The binder in this study covers a patch of a YCII-related domain-containing protein from Actinomadura where β-strands run beside helices, and where charged side chains mix with hydrophobic ones. All structures and binding outcomes here come from computer predictions, with nothing measured.

The target's sequence is: MLHLLRMEYTRTEQEATPHIPEHIEFLKRHHAAGTFLVSGQTVPSTAGGLIIAAGVDRAGIERVLVEDPFVRAGVGRYTITTVAPRRVHPDIAALLDREGAPPATS

The starting design, a 71-residue minibinder, is: GKYVVFEADPIDLDGEPFYYLRISVYDDDDEDDEDYDSVIMAITEEEFKKMKKDPEEFEKKYREEAEKLLQ

Structure prediction before any mutation:
């Protein structure tokens, strides 16, 4: 299962600014754990951000998201869309097989 | 058809209670998977108590979020 985690600011992007350092640490922890495969800001950044996650069920990803300092401070919210991948590029298929964290190098 | 579920639970984060709202859309007609969207956002302890006391009044407040999920 692949989770698309769309973050939207519930206030302004500027009001989220004090929480950015802790938000980055939250992202780093879950990237290191292999749960977060991709994270980034939308273009333009005012629409928020997106995280692509795998290797956990729906209840598991919800517990991860409440750790986000943006959620805890009430400056961001997540819309969660879970996808059962139907067609996958071969290089991505290994990541979606849940055998472990993808290597960060090369 | 589609239906909306509102859930609010306290959880323990770093030894402190944290309250959040989960709004989910389910489809009775979807037989093979649970292909649904949900929204996660923080709520206050007072909002949590209001939801437990009068769920219907509380859900009117968050109807816009539910409608986004239904589109």

Each mutant is built from the best design so far and compared with it.

The first mutant combines D35E, in a binder loop, with R63D and K68R in the second helix. The starting design cannot be placed reliably on the target, so the old residues have no known partners. Is the prediction a gain, a loss or a wash? A large gain, and all three edits are carried forward. E35 lies against target R58 in a salt bridge, R68 pairs with target E8 despite sitting near target R77, and D63 makes no lasting contact. The charge pairs may anchor the binder, though no single edit can take the credit.

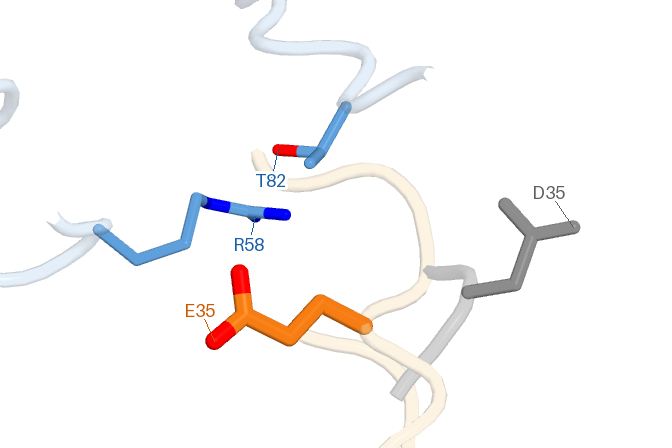
D35E near target R58 and T82, with the old side chain in gray, the new one in orange and target residues in blue. Each close-up shows one of several predicted models, with close polar atoms joined by dashes; a bond that most other predictions lack is treated as absent in the text.

Next come I11A, L13M and R68H. Binder I11 rests on target V66, L13 on target R72, and R68 pairs with target E8. Does the modelled binder hold on any differently? Yes, it loses hold. M13 still meets R72, but A11 and H68 touch nothing consistently. Losing a hydrophobic contact and a salt bridge together probably explains the drop.

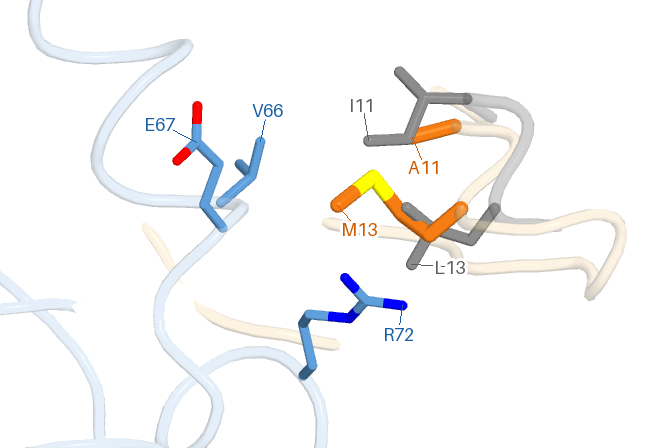
L13M and I11A, with target V66, E67 and R72.

E35V replaces the glutamate that leans on target R58 and pairs with its charge. Is predicted binding lost? Yes, it declines. Valine only grazes R58, and a new contact between binder I40 and target I80 does not compensate. A short, uncharged side chain seems a poor partner for the arginine.

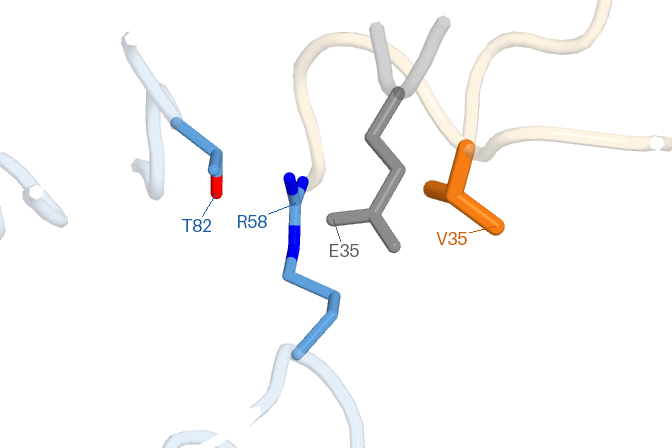
E35V, with target R58 and T82.

Assume S38D is introduced in the binder's fourth strand, where serine hydrogen-bonds to target R58 and pairs backbone to backbone with target I80. Is binding predicted to drop? Yes, steeply, and the binder no longer has a dependable placement. Aspartate might seem to suit an arginine, but a charge this close to the paired strands may be hard to bury, and acidic target E62 is also nearby.

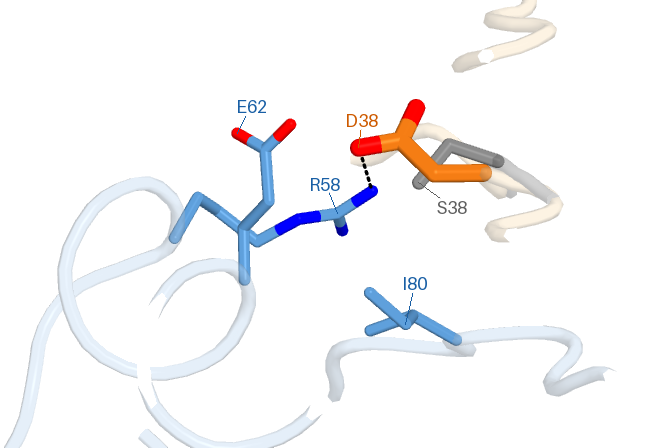
S38D, with target R58, E62 and I80.

Y36D changes a residue in the same strand whose only link to the target is a backbone hydrogen bond with R58. Is its predicted effect beneficial, detrimental or neutral? Detrimental. That bond survives, so the contacts do not explain the loss.

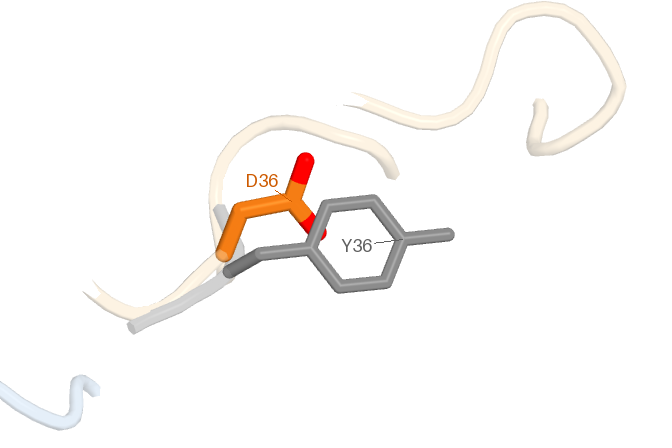
Y36D, with no target residue close enough to draw.

Y36W puts a larger aromatic ring at that position, where tyrosine has the backbone bond to target R58. Gain, loss or wash in the model? A loss. The bond again persists, binder F18 picks up target V66, and binder E35 comes close to target E62. Repulsion between those glutamates may contribute, but the cause is unclear.

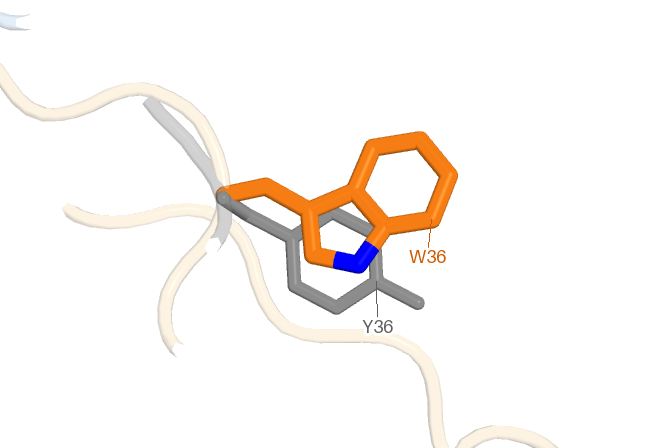
Y36W, with no target residue in drawing range.

Now swap in I11F, D37Y and I40W. Binder I11 touches target V66, D37 sits against target T81 and hydrogen-bonds to it, and I40 contacts target E62 while pairing with the backbone of target Y78. Does the predicted grip change? Yes, it weakens greatly, and no trustworthy pose remains. Three bulky rings may overcrowd the interface, although their effects cannot be separated.

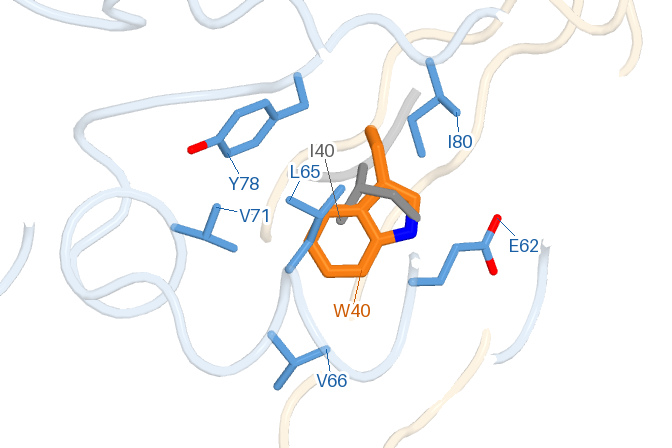
I40W, with target E62, L65, V66, V71, Y78 and I80.

V39L lengthens a fourth-strand side chain that rests on target T79. Is computed binding lost? No, it is gained, and L39 joins the best design so far. Leucine lies against target R77 instead, while binder F18 gains contact with target V66 and binder E65 with R77. The extra reach probably lets leucine cover the arginine's hydrocarbon stem.

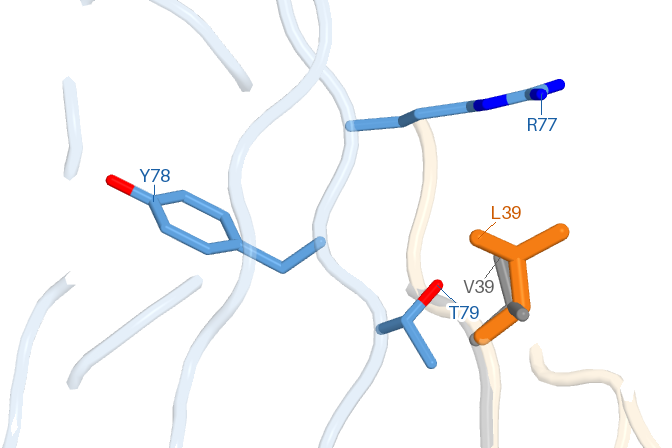
V39L, with target R77, Y78 and T79.

Assume P10M, F18V and E56K are made together. Binder F18, in the third strand, spans target V66, V71 and R72, while P10 and E56 have no regular partners. Is binding predicted to fall? Yes. V18 keeps V66 and R72 but misses V71, and M10 and K56 remain unengaged. Binder L13 gains target E67 and binder A42 gains V71, yet these may not make up for the missing ring.

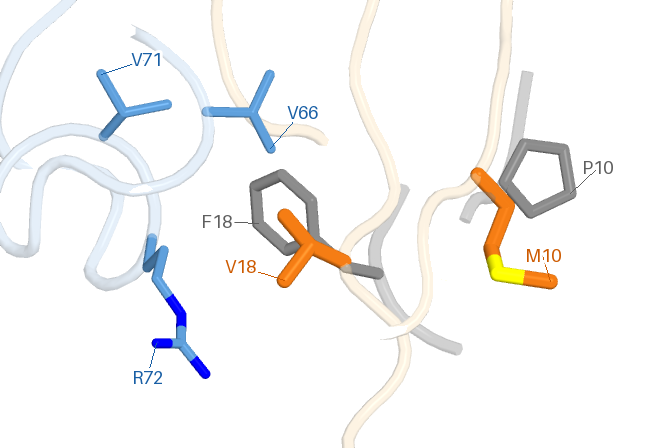
F18V and P10M, with target V66, V71 and R72.

Consider L13Y, L39A and I40T. Binder L13 touches target R72, L39 touches target R77, and I40 meets target E62 and the backbone of Y78. Which label fits the prediction: beneficial, detrimental or neutral? Strongly detrimental, with the binder's position now uncertain. Shrinking two neighbouring hydrophobic side chains plausibly undermines the pairing strand, though the tyrosine could also matter.

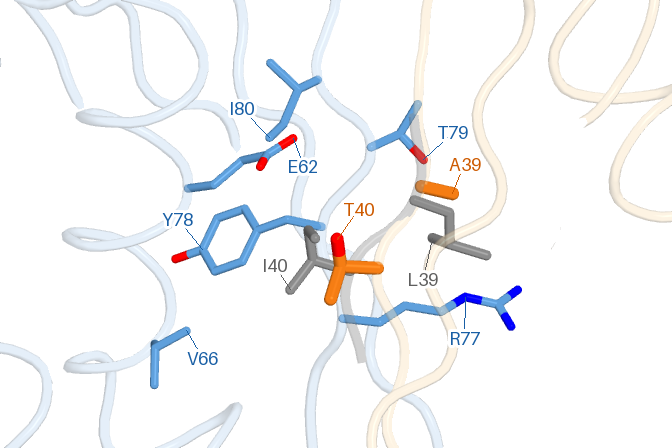
I40T and L39A, with target E62, V66, R77, Y78, T79 and I80.

Another mutant carries L13E, E35Y and S38L. Binder L13 lies on target R72, E35 pairs with target R58, and S38 bonds to R58 and to the backbone of target I80. Predicted gain, loss or wash? A large loss. E13 forms a salt bridge with R72, but Y35 hardly reaches R58, and L38 trades serine's bonds for a backbone bond to target T79. Binder I40 gains I80 while binder F18 leaves target V66. The disruption around R58 and the strand pairing probably outweighs the new charge pair.

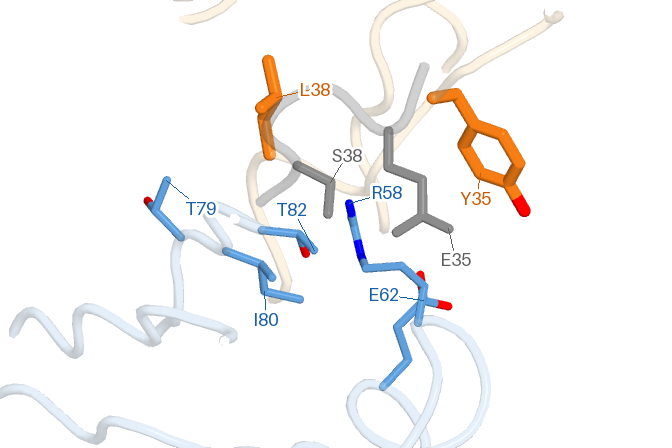
S38L and E35Y, with target R58, E62, T79, I80 and T82.

Take I11Y, A42S and R68V. Binder I11 contacts target V66, A42 brushes target V71 and G74, and R68 pairs with target E8. Is the binder expected to hold on differently? Yes, less well. Y11 keeps V66, while S42 presses against V71 and hydrogen-bonds to the backbones of V71 and G74. Binder E16 adds a backbone bond with target R72. However, V68 loses the target and binder F18 leaves V71, which may cost more than the new bonds return.

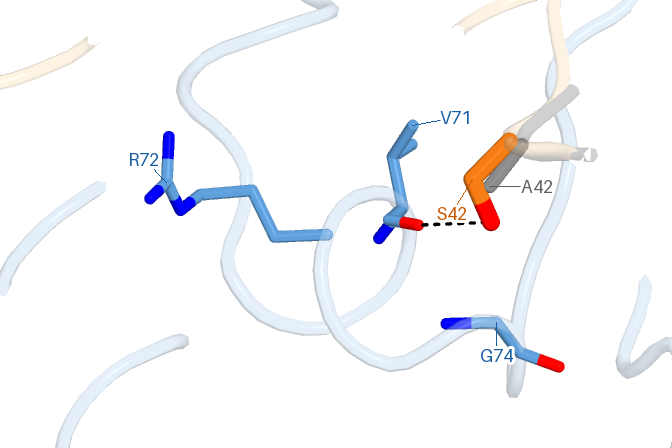
A42S, with target V71, R72 and G74.

F18V, K50E and R68K alter the ring on target V66, V71 and R72, a first-helix lysine without a steady partner, and the arginine paired with target E8. Is binding lost in the model? Yes, it declines. V18 retains only R72 and E50 stays unengaged, though binder I40 gains target I80. K68 loses E8 while remaining near positive target R77, suggesting that charge alone cannot replace arginine's reach and forked tip.

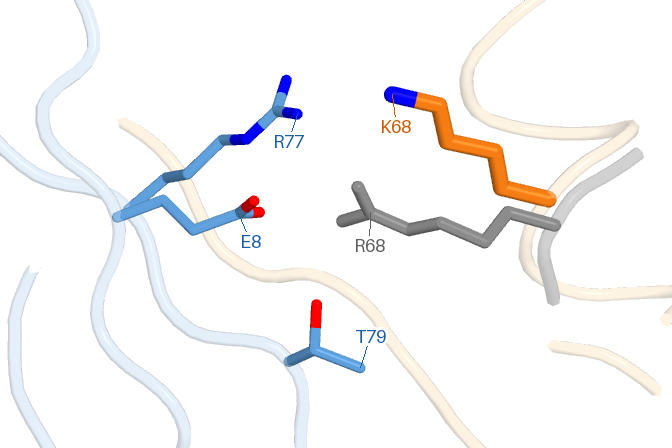
R68K, with target E8, R77 and T79.

Assume F18V comes with Y36E and L39V. Binder F18 covers target V66, V71 and R72, Y36 has its backbone bond to target R58, and L39 lies along target R77. Is binding predicted to drop? Yes, sharply. V18 makes no consistent contact, E36 keeps the backbone bond, and V39 returns to target T79. Undoing the helpful leucine probably adds to the cost of removing the ring.

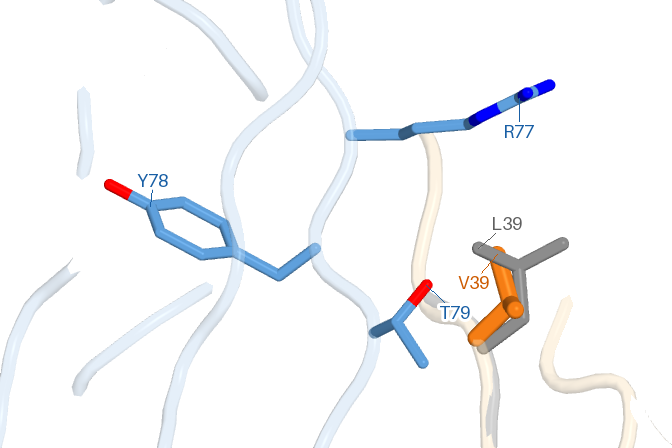
L39V, with target R77, Y78 and T79.

K50E alone reverses a charge in the binder's first helix, where lysine does not engage the target. Is it predicted to be beneficial, detrimental or neutral? Neutral, and it is not kept. Glutamate finds no partner either, which points to F18V or R68K as the source of the earlier loss when all three were combined.

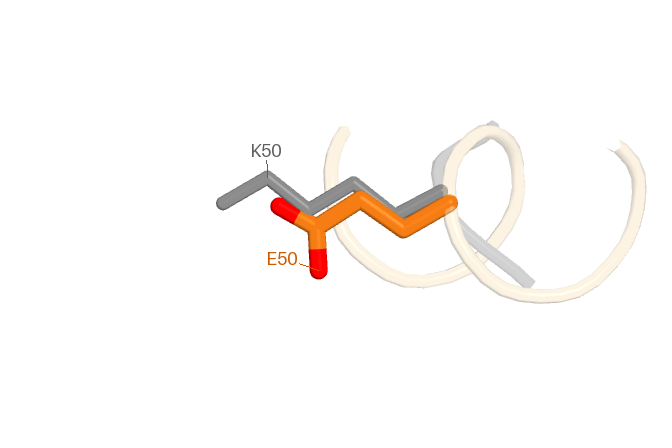
K50E, with no target residue near enough to show.

E65D shortens a second-helix glutamate that lies against target R77 and forms a salt bridge with it. Computed gain, loss or wash? A wash, so the best design so far stands. Aspartate gives up the close packing but keeps the bridge, suggesting that charge matters more than length here.

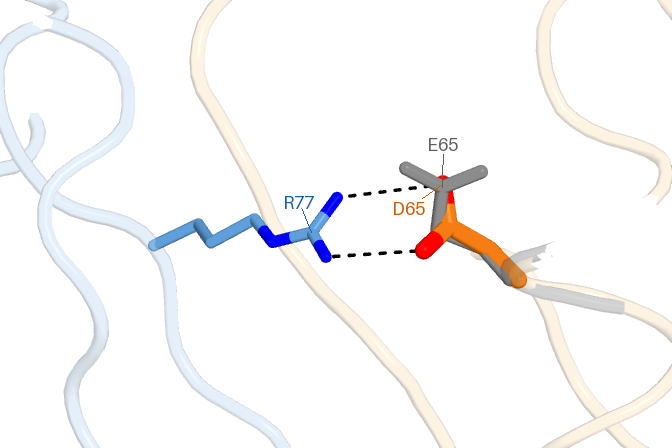
E65D, with target R77.

Now combine Y36Q, S38T and E65D. Binder Y36 has a backbone bond to target R58, S38 bonds to R58 and the backbone of target I80, and E65 pairs with target R77. Does the modelled hold change? Yes, it improves, and all three edits are kept. Those hydrogen bonds and the salt bridge persist, binder R22 now rests on target E62, and binder E35 no longer lies against R58. Since E65D alone is neutral, the gain may come from Q36, T38 or the combination. Threonine keeps the hydroxyl and generally favors strands, which could steady the pairing.

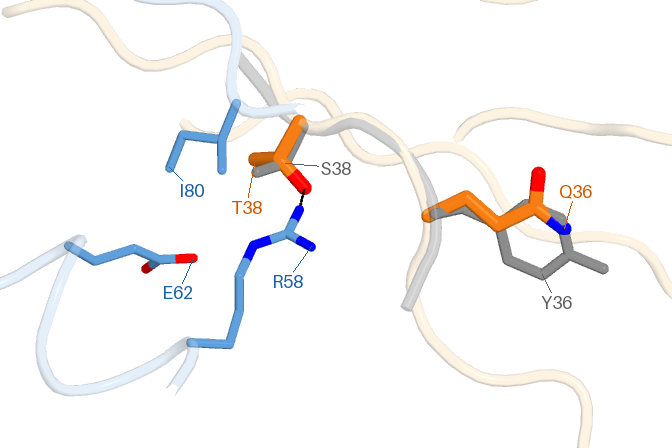
S38T and Y36Q, with target R58, E62 and I80.

This mutant is the best overall, with a confidently modelled interface and far better predicted binding than the start. It carries D35E, Y36Q, S38T, V39L, R63D, E65D and K68R.

Its sequence is: GKYVVFEADPIDLDGEPFYYLRISVYDDDDEDDEEQDTLIMAITEEEFKKMKKDPEEFEKKYDEDAERLLQ

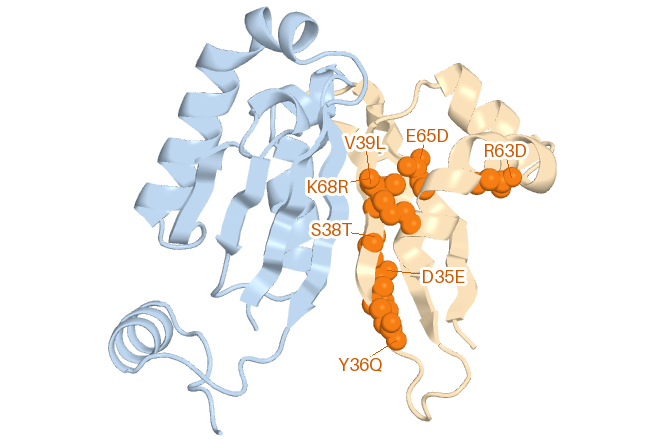
The final complex, with the target in pale blue, the binder in pale orange and side chains that differ from the start as orange spheres.

For this target, the predictions favor a binder strand that pairs with the backbones of target Y78 and I80. Along it, binder position 38 suits a small hydroxyl side chain that bonds to target R58, and D37 bonds to target T81. Leucine at 39 and M41 cover target R77, while I40 meets target L65. Beside the strand, the favored designs cover target V66 and R72 with hydrophobic side chains from binder I11, L13, F18 and Y20.

Charge pairs complete the modelled interface: binder R68 with target E8, either acid at binder 65 with target R77, and binder R22 with target E62. Glutamate beats valine at binder 35, although it ends up near the like charge of E62.

The predictions argue against aspartate at binder 38, valine at 39, and aspartate or tryptophan at 36. Shrinking F18, replacing R68 and crowding the interface with rings also look unfavorable, though those edits are only tested in combination.